# Shaping a nanobody against a P-II-like protein

The target is a bacterial protein, putative nitrogen regulatory protein P-II glnB-like protein 1.

Target sequence: MKMIQAIVRPEKANDVVLSLEKTGILALTRMDVMGHGRQRGIHVGTIHYAEIAKVFFMIVVENHDMDRAVNAIRIAACTGNPGDGKIFVSSLLESRTIRESGKSVASQKITDHESTPLSGKGV

Starting nanobody, numbered sequentially along its chain: QVQLQESGGGLVQPGGSLRLSCAASGRTISTDDGSWFRQAPGKEREFVAVAFAPGGTTFYADSVQGRFTVSRDDAKNTVYLQMNSLKPEDTAVYYCAIFPSGSGGKFIEYWGQGTQVTVSS

Backbone model:
């Protein structure tokens, strides 16, 4: 599996989501962040902002989907100018769904199961 | 030595139509994303349209949705952009861009030299 982390312009963020959806990539997390990059902030009148608002995406994909996901982001987010952002791709050792431990009660103490729930101990 | 050659640009009146072609050589592009970008004088390059591969799903910038259609002919190794209901604000150099699959994280892309589209009365 691969982890894709993308930092993009806020005005491109919705297009990135739509582009990924068109390629079949639906599971993502996004965050509003502040960046300090090569652009070195912005000026609004006489005020200098050292950090610039960006949107961060975190996306986990299978190895065979990596290029598709990266290309969908690049196509939607690119303007060709400084401040377009950056994409980081890393290998992921594993990913676990948090609720899986609850389901691991298979012989698990509460399997098929609704007919006789026991208080104080799951099955 | 992958080469992309755009053609079909020119001068057209508002409301007119043009069809751009992007012929690829040196690589079979049938499994690649075929896209169009444009750059007006003094402006940033912007996304116009993409035909994703495989599957043929398309995606458009809001400013061209409903007026432009991207397509591909894999037998001719070519990507097209049909531009209808053209407006003065569509005036730009149009670039074909190919985004290969299977690059192994190298972020490879190929660009054409561009074709001028001018919408003016």
């Amino acid at each position: 599996m691969k982890m894709i982390q993308a930092i993009v312009r806020p005005e491109k963020a919705n297009d990135v989501v739509l582009s990924l959806e068109k390629t079949g990539i639906l599971a993502l997390t996004r965050m509003d962040v502040m960046g300090h990059g090569r652009q070195r902030g912005i000026h609004v009148g006489t005020i200098h902002y050292a950090e610039i608002a960006k949107v961060f995406f975190m996306i986990v994909v299978e190895n065979h989907d990596m290029d598709r996901a990266v290309n969908a982001i690049r196509i939607a987010a690119c303007t060709g100018n400084p401040g377009d952002g950056k994409i980081f791709v890393s290998s992921l050792l594993e990913s676990r769904t948090i609720r899986e431990s609850g389901k691991s009660v298979a012989s698990q103490k509460i399997t098929d199961h609704e007919s006789t729930p026991l208080s104080g101990k799951g099955v | 030595q992958v080469q992309l050659q755009e053609s079909g640009g020119g001068l057209v009146q508002p409301g007119g139509s043009l069809r751009l072609s992007c012929a690829a050589s040196g690589r079979t592009i049938s499994t690649d994303d075929g896209s169009w970008f444009r750059q007006a004088p003094g402006k940033e390059r912007e996304f116009v349209a993409v035909a994703f591969a495989p599957g043929g799903t398309t995606f458009y910038a809001d400013s061209v949705q409903g007026r432009f259609t991207v397509s591909r002919d894999d037998a001719k190794n070519t990507v097209y952009l049909q531009m209808n209901s053209l407006k003065p604000e569509d005036t730009a150099v149009y670039y074909c861009a190919i985004f290969p699959s299977g690059s192994g994280g190298k972020f490879i892309e190929y660009w054409g030299q561009g074709t001028q589209v001018t919408v003016s009365s």

All structures and binding outcomes here are computed predictions, and none has been measured.

## 1. Positions 54 and 101

What happens when the binder changes proline 54 to tyrosine in CDR2 and serine 101 to threonine in CDR3?

Result: The variant ranks about level with the starting design, which is kept. Pro54 only grazes the target's Arg68, whereas Tyr54 packs against both Arg68 and Thr23. Position 101 stays peripheral, brushing the target's Asp67 and now Asn71. Elsewhere, binder Asp33 gains a hydrogen bond to target Asn71, and binder Thr57 to the backbone of target Lys22. Why these additions bring no advantage is unclear.

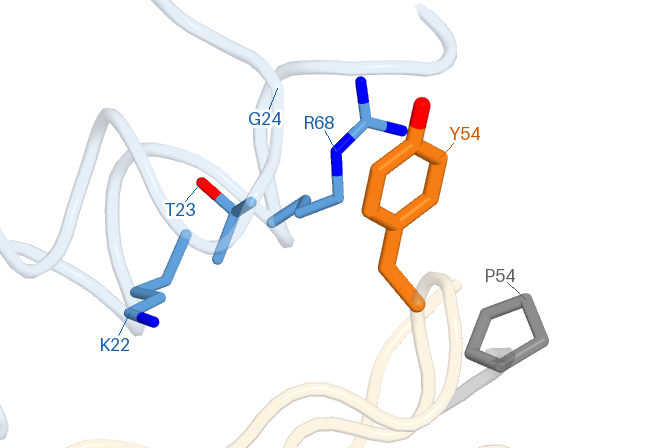
Proline 54 to tyrosine by target Lys22, Thr23, Gly24 and Arg68, with the old side chain gray, the new one orange and the target blue. These views use one predicted model apiece and draw its polar contacts as dashes; the discussion ignores those that don't recur across predictions.

## 2. Positions 54 and 57

Suppose proline 54 to tyrosine is paired instead with threonine 57 to serine, also in CDR2?

Result: This variant ranks lower and is dropped. Binder Thr57 rests against the target's Lys22, and serine lacks a methyl group that could support that packing. The variant cannot be placed reliably on the target, however, so its contacts are unknown.

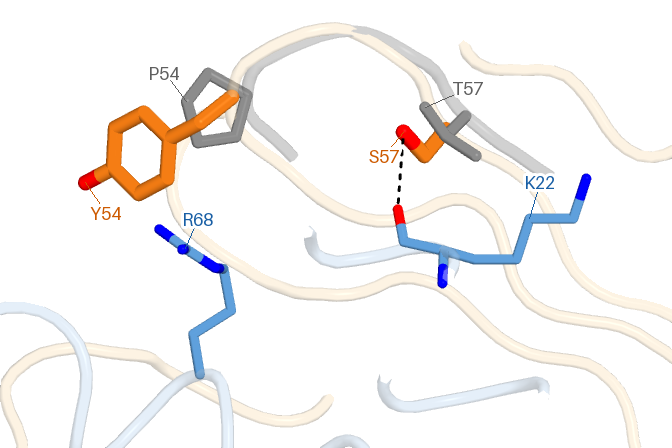
Proline 54 to tyrosine and threonine 57 to serine, with target Lys22 and Arg68.

## 3. Position 54

What does proline 54 to tyrosine do by itself?

Result: The predicted loss is large, and the starting design stays. No dependable pose emerges. Proline's light touch on the target's Arg68 hardly explains this, but its ring restricts the backbone and may help shape CDR2. Both earlier pairings fare better, so the effect of this tyrosine seems to depend on its company.

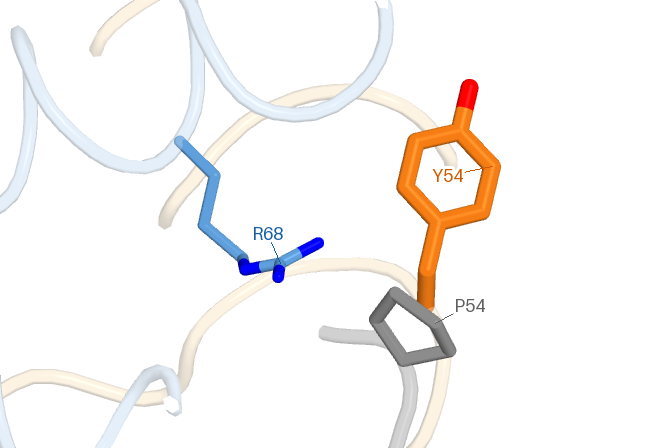
Proline 54 to tyrosine beside target Arg68.

## 4. Positions 52 and 104

How does the binder respond to phenylalanine 52 to isoleucine in CDR2, with glycine 104 to leucine in CDR3?

Result: It ranks far lower, and neither replacement is kept. Binder Phe52 lies across the target's Lys22, Thr23 and Ala72, while Gly104 skims its Met66 and Asp67. Isoleucine may cover less surface than the flat ring, and leucine may crowd the loop. With paired changes and no trustworthy pose, either could be responsible.

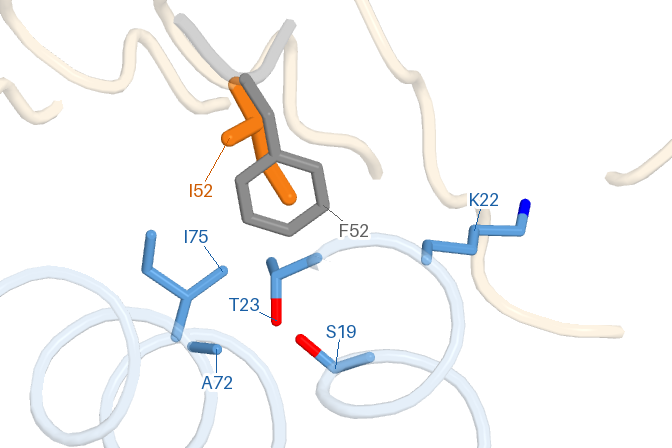
Phenylalanine 52 to isoleucine among target Ser19, Lys22, Thr23, Ala72 and Ile75.

## 5. Position 104

And if the only replacement is glycine 104 to aspartate?

Result: It is predicted to diminish binding and is discarded. The pose becomes uncertain. Aspartate would bring a negative charge near the target's Asp67, which glycine only skims. Repulsion is plausible, though a loop that needs glycine's flexibility would fit both this result and the leucine variant.

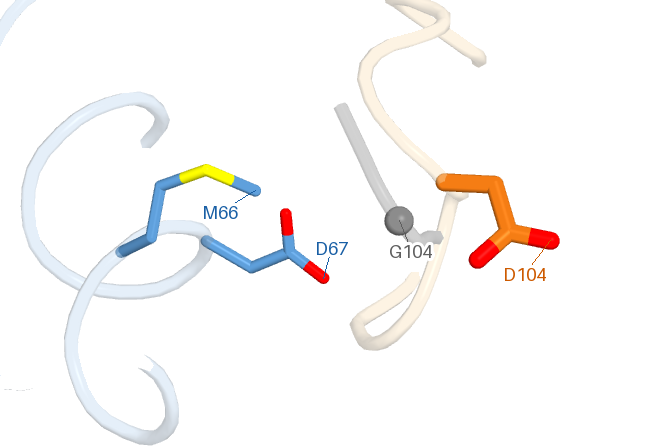
Glycine 104 to aspartate near target Met66 and Asp67.

## 6. Position 99

What follows from changing phenylalanine 99 to aspartate in CDR3?

Result: The variant falls far below the best design so far and is set aside. Binder Phe99 packs against the target's Asn71, Arg74 and Ile75. Aspartate could in principle pair with that arginine, but no convincing pose forms. The site probably needs a broad nonpolar surface more than a complementary charge.

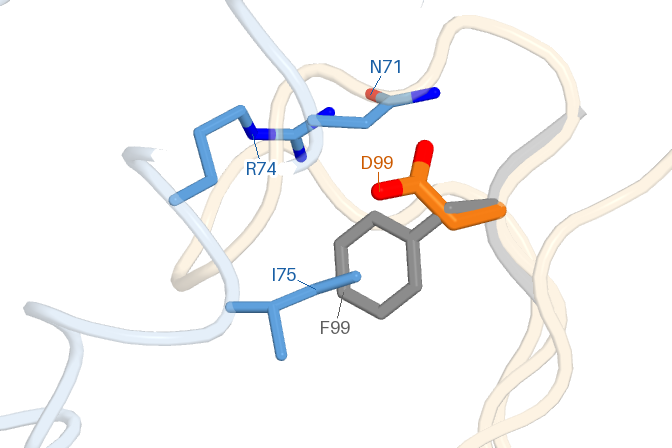
Phenylalanine 99 to aspartate, laid onto the earlier design's pose, with target Asn71, Arg74 and Ile75.

## 7. Position 52

What about phenylalanine 52 to asparagine?

Result: A large loss is predicted, so Phe52 remains. The variant has no reliable placement. Small, polar asparagine is probably a poor substitute for a ring against the nonpolar parts of the target's Lys22, Thr23 and Ala72. This time the loss belongs to position 52 alone.

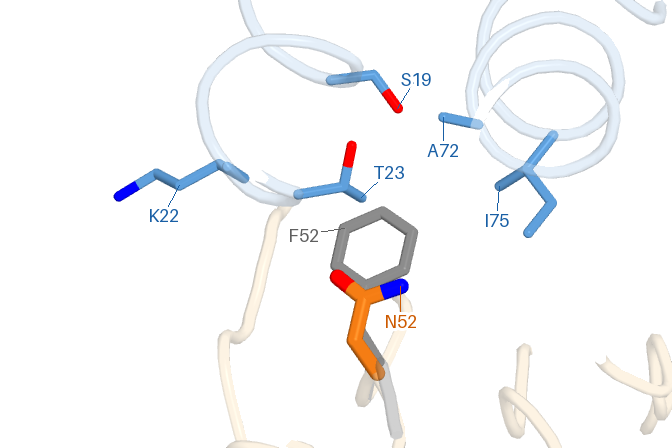
Phenylalanine 52 to asparagine, superimposed on the earlier pose, with target Ser19, Lys22, Thr23, Ala72 and Ile75.

## 8. Positions 54 and 102

Where does proline 54 to tyrosine lead when joined by glycine 102 to asparagine in CDR3?

Result: The variant ranks higher and becomes the best design so far, carrying both replacements forward. Tyr54 packs against the target's Thr23 and Arg68, where proline only grazed the arginine. Asn102 merely brushes the target's Asp67, giving up glycine's backbone hydrogen bond to it. Meanwhile, binder Ser103 adds a hydrogen bond to that aspartate, binder Thr57 bonds to the backbone of target Lys22, and binder Phe107 gains packing on target Arg74.

Because tyrosine alone fares badly, Asn102 matters in this pairing, perhaps by resettling CDR3. It is never tried without the tyrosine.

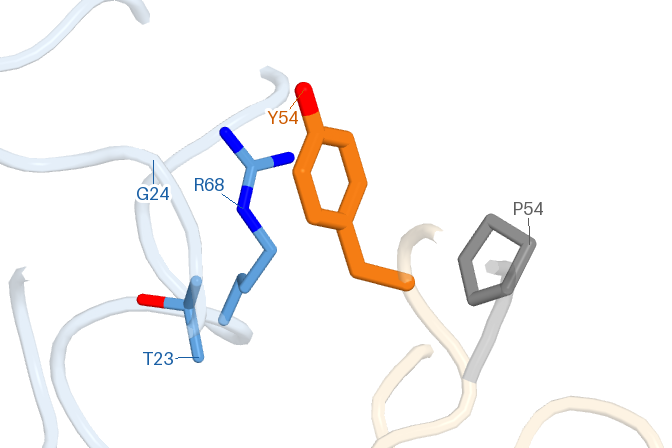
Proline 54 to tyrosine with target Thr23, Gly24 and Arg68.

## 9. Positions 54 and 105

From this design, what comes of tyrosine 54 to arginine together with glycine 105 to asparagine in CDR3?

Result: The pair is predicted to diminish binding sharply and is not adopted. Arginine would swap the ring lying on the target's Thr23 and Arg68 for a positive charge beside another. Binder Gly105 now makes a backbone hydrogen bond to the target's Asp67, which a side chain might disturb. The pose is too uncertain to separate these possibilities.

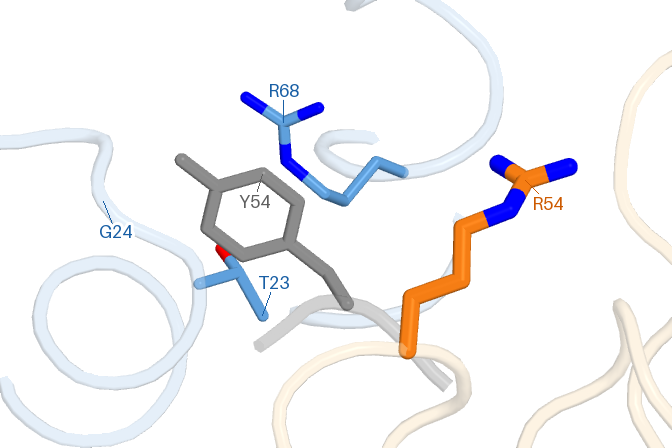
Tyrosine 54 to arginine, overlaid on the earlier pose, with target Thr23, Gly24 and Arg68.

## 10. Position 105

How does glycine 105 to threonine fare alone?

Result: It ranks much lower, with no credible pose, and the glycine stays. Glycine allows backbone angles that branched threonine resists. The loop may need that freedom to present its backbone to the target's Asp67, a reading that also fits the asparagine variant.

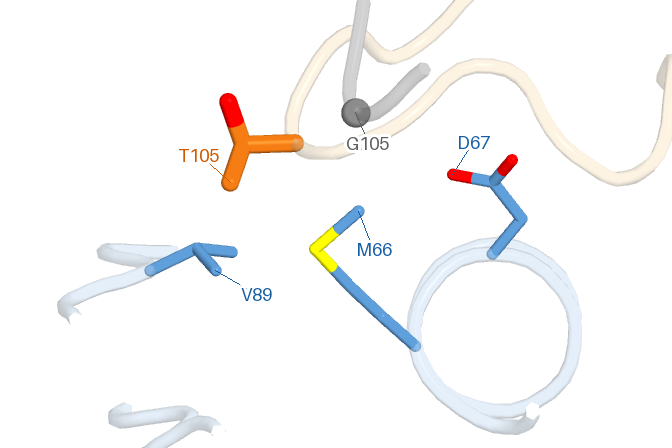
Glycine 105 to threonine, placed on the earlier pose, with target Met66, Asp67 and Val89.

## 11. Positions 52 and 54

What if CDR2 takes both phenylalanine 52 to leucine and tyrosine 54 to valine?

Result: The predicted loss is steep, and both are rejected. The original rings together cover the target's Lys22, Thr23, Arg68 and Ala72. Leucine and valine are hydrophobic but smaller, and the variant finds no secure placement. Size and shape may matter here, although neither replacement is isolated.

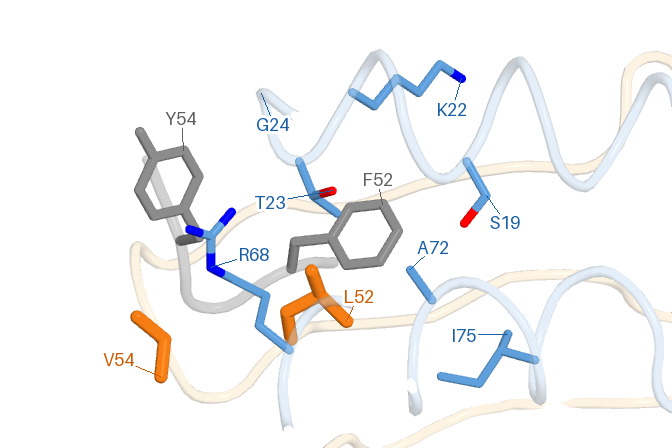
Phenylalanine 52 to leucine and tyrosine 54 to valine, with target Ser19, Lys22, Thr23, Gly24, Arg68, Ala72 and Ile75.

## 12. Positions 54 and 106

What is the effect of tyrosine 54 to isoleucine with lysine 106 to arginine in CDR3?

Result: The variant ranks far lower and goes no further. Binder Lys106 has no consistent contact with the target, and arginine preserves its charge. Suspicion therefore falls on losing the ring against the target's Thr23 and Arg68, but without a reliable pose, an effect on CDR3 remains possible.

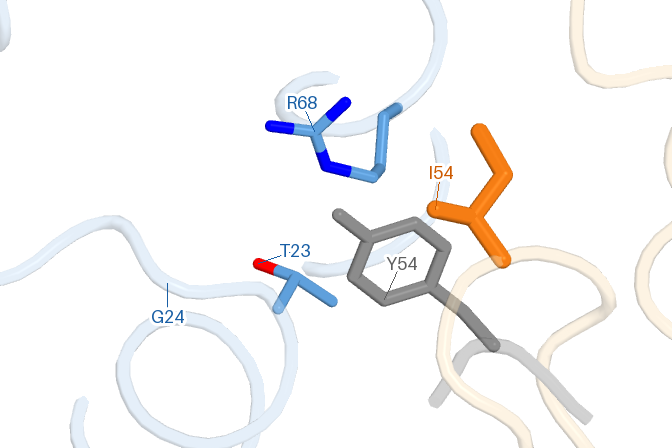
Tyrosine 54 to isoleucine near target Thr23, Gly24 and Arg68.

## 13. Positions 54 and 58

How about tyrosine 54 to histidine, with threonine 58 to isoleucine in the same loop?

Result: A loss is predicted, and the best design so far stands. His54 still packs against the target's Arg68 but no longer against its Thr23. Position 58 only grazes the target's Lys22 with either side chain. The smaller ring seems to do part of tyrosine's job, though Ile58 may also contribute to the loss.

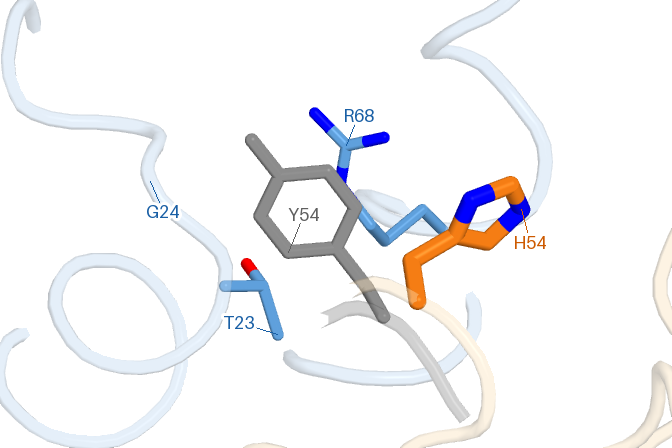
Tyrosine 54 to histidine beside target Thr23, Gly24 and Arg68.

## 14. Position 52

What does phenylalanine 52 to glutamine do?

Result: It is predicted to diminish binding greatly, so Phe52 is retained. Glutamine reaches farther than asparagine, yet again the pose is unresolved. Every replacement tried here removes the aromatic ring, suggesting that the target's Lys22, Thr23 and Ala72 suit a broad, flat partner.

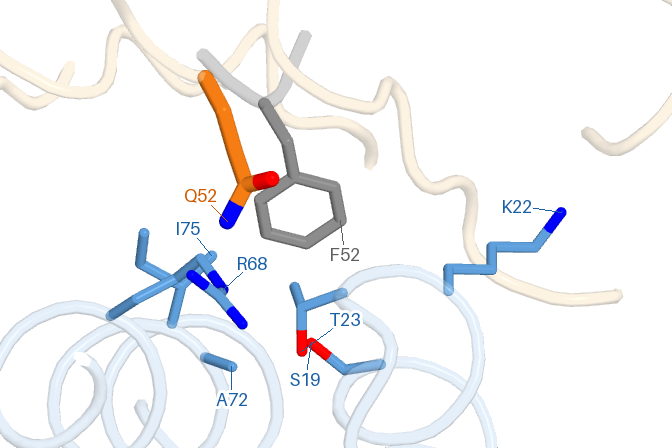
Phenylalanine 52 to glutamine among target Ser19, Lys22, Thr23, Arg68, Ala72 and Ile75.

## 15. Positions 99 and 103

Within CDR3, what follows from phenylalanine 99 to alanine plus serine 103 to threonine?

Result: This variant ranks far lower and is abandoned. No firm pose is found. Alanine removes the ring packed against the target's Asn71, Arg74 and Ile75, as aspartate did. Threonine keeps a hydroxyl, but its branch could upset Ser103's backbone and side-chain hydrogen bonds to the target's Asp67. Either change may contribute.

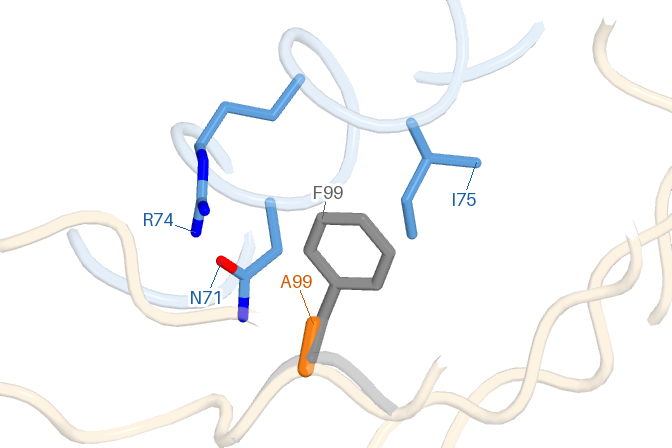
Phenylalanine 99 to alanine, laid over the earlier pose, with target Asn71, Arg74 and Ile75.

## 16. Positions 102 and 107

Suppose CDR3 instead takes asparagine 102 to threonine and phenylalanine 107 to leucine?

Result: The pair brings a large predicted loss and is left behind. Binder Phe107 packs against the target's Val70, Arg74 and Ile87, a spread that leucine may not cover. Asn102 only brushes the target's Asp67 but may influence the loop's shape. With the pose in doubt, the cause stays open.

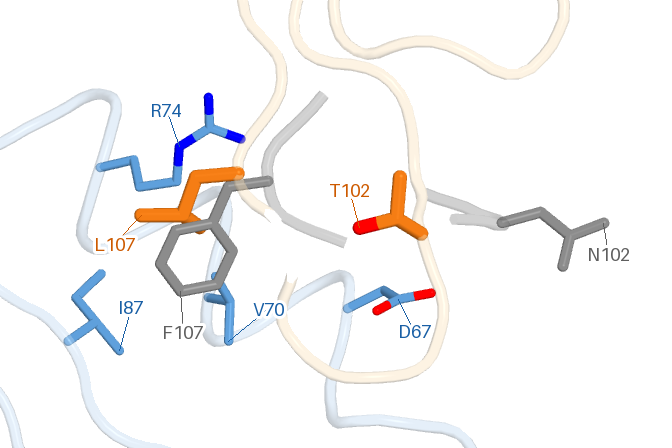
Phenylalanine 107 to leucine and asparagine 102 to threonine, with target Asp67, Val70, Arg74 and Ile87.

## 17. Position 108

What happens with isoleucine 108 to tyrosine in CDR3?

Result: The replacement is predicted to boost binding and is kept. Both residues hydrogen-bond to the target's Arg74 through their backbone, so the benefit seems indirect. Binder Ser101 and Phe107 gain packing against the target's Asp67, while binder Ser103 and Gly104 lose their hydrogen bonds to it. Tyrosine may reshape the loop, but the contacts do not show why this trade is favorable.

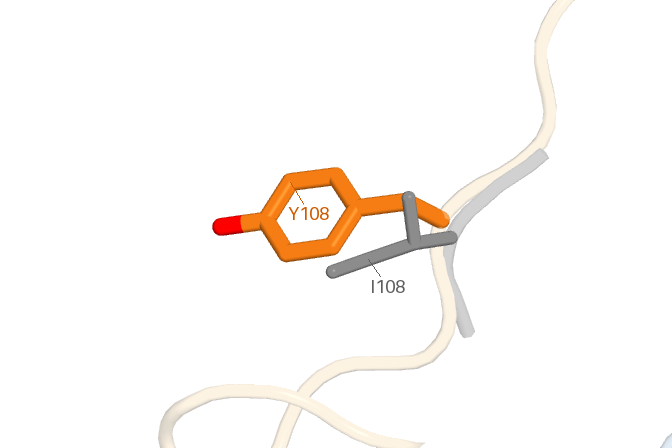
Isoleucine 108 to tyrosine, with no target residue close enough to be drawn.

## What the target wants from a binder

The best design overall combines proline 54 to tyrosine, glycine 102 to asparagine and isoleucine 108 to tyrosine. It ranks far higher than the start, and its predicted interface is moderately confident.

Final sequence: QVQLQESGGGLVQPGGSLRLSCAASGRTISTDDGSWFRQAPGKEREFVAVAFAYGGTTFYADSVQGRFTVSRDDAKNTVYLQMNSLKPEDTAVYYCAIFPSNSGGKFYEYWGQGTQVTVSS

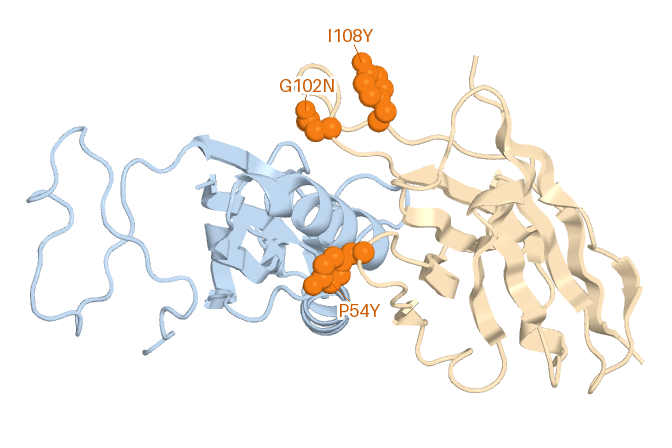
The final complex, with the target pale blue, the binder pale orange and side chains that differ from the start as orange spheres.

The predictions favor aromatic rings against the target's helices. Binder Phe52 covers target Lys22, Thr23 and Ala72, and binder Phe99 covers target Asn71, Arg74 and Ile75. Tyr54, on the target's Thr23 and Arg68, is favored together with Asn102, whose backbone bonds to the target's Asp67 in the final model. Phe107, on the target's Asp67 and Val70, also looks worth keeping, while Tyr108 seems to help indirectly.

Other modelled contacts go untested. Binder Asp33, Phe37, Phe47 and Val50 surround target Ile75, and binder Phe59 lies along target Asp15, Leu18, Ser19 and Lys22. Binder Glu44 hydrogen-bonds to target Asn81, and binder Glu109 forms a salt bridge with target Arg74.

The predictions disfavor smaller or polar substitutes for the binder's Phe52 and Phe99, the side chains tried in place of Gly104 and Gly105, and Tyr54 introduced alone. They favor broad rings on the helices and a CDR3 free to fit around the target's Asp67.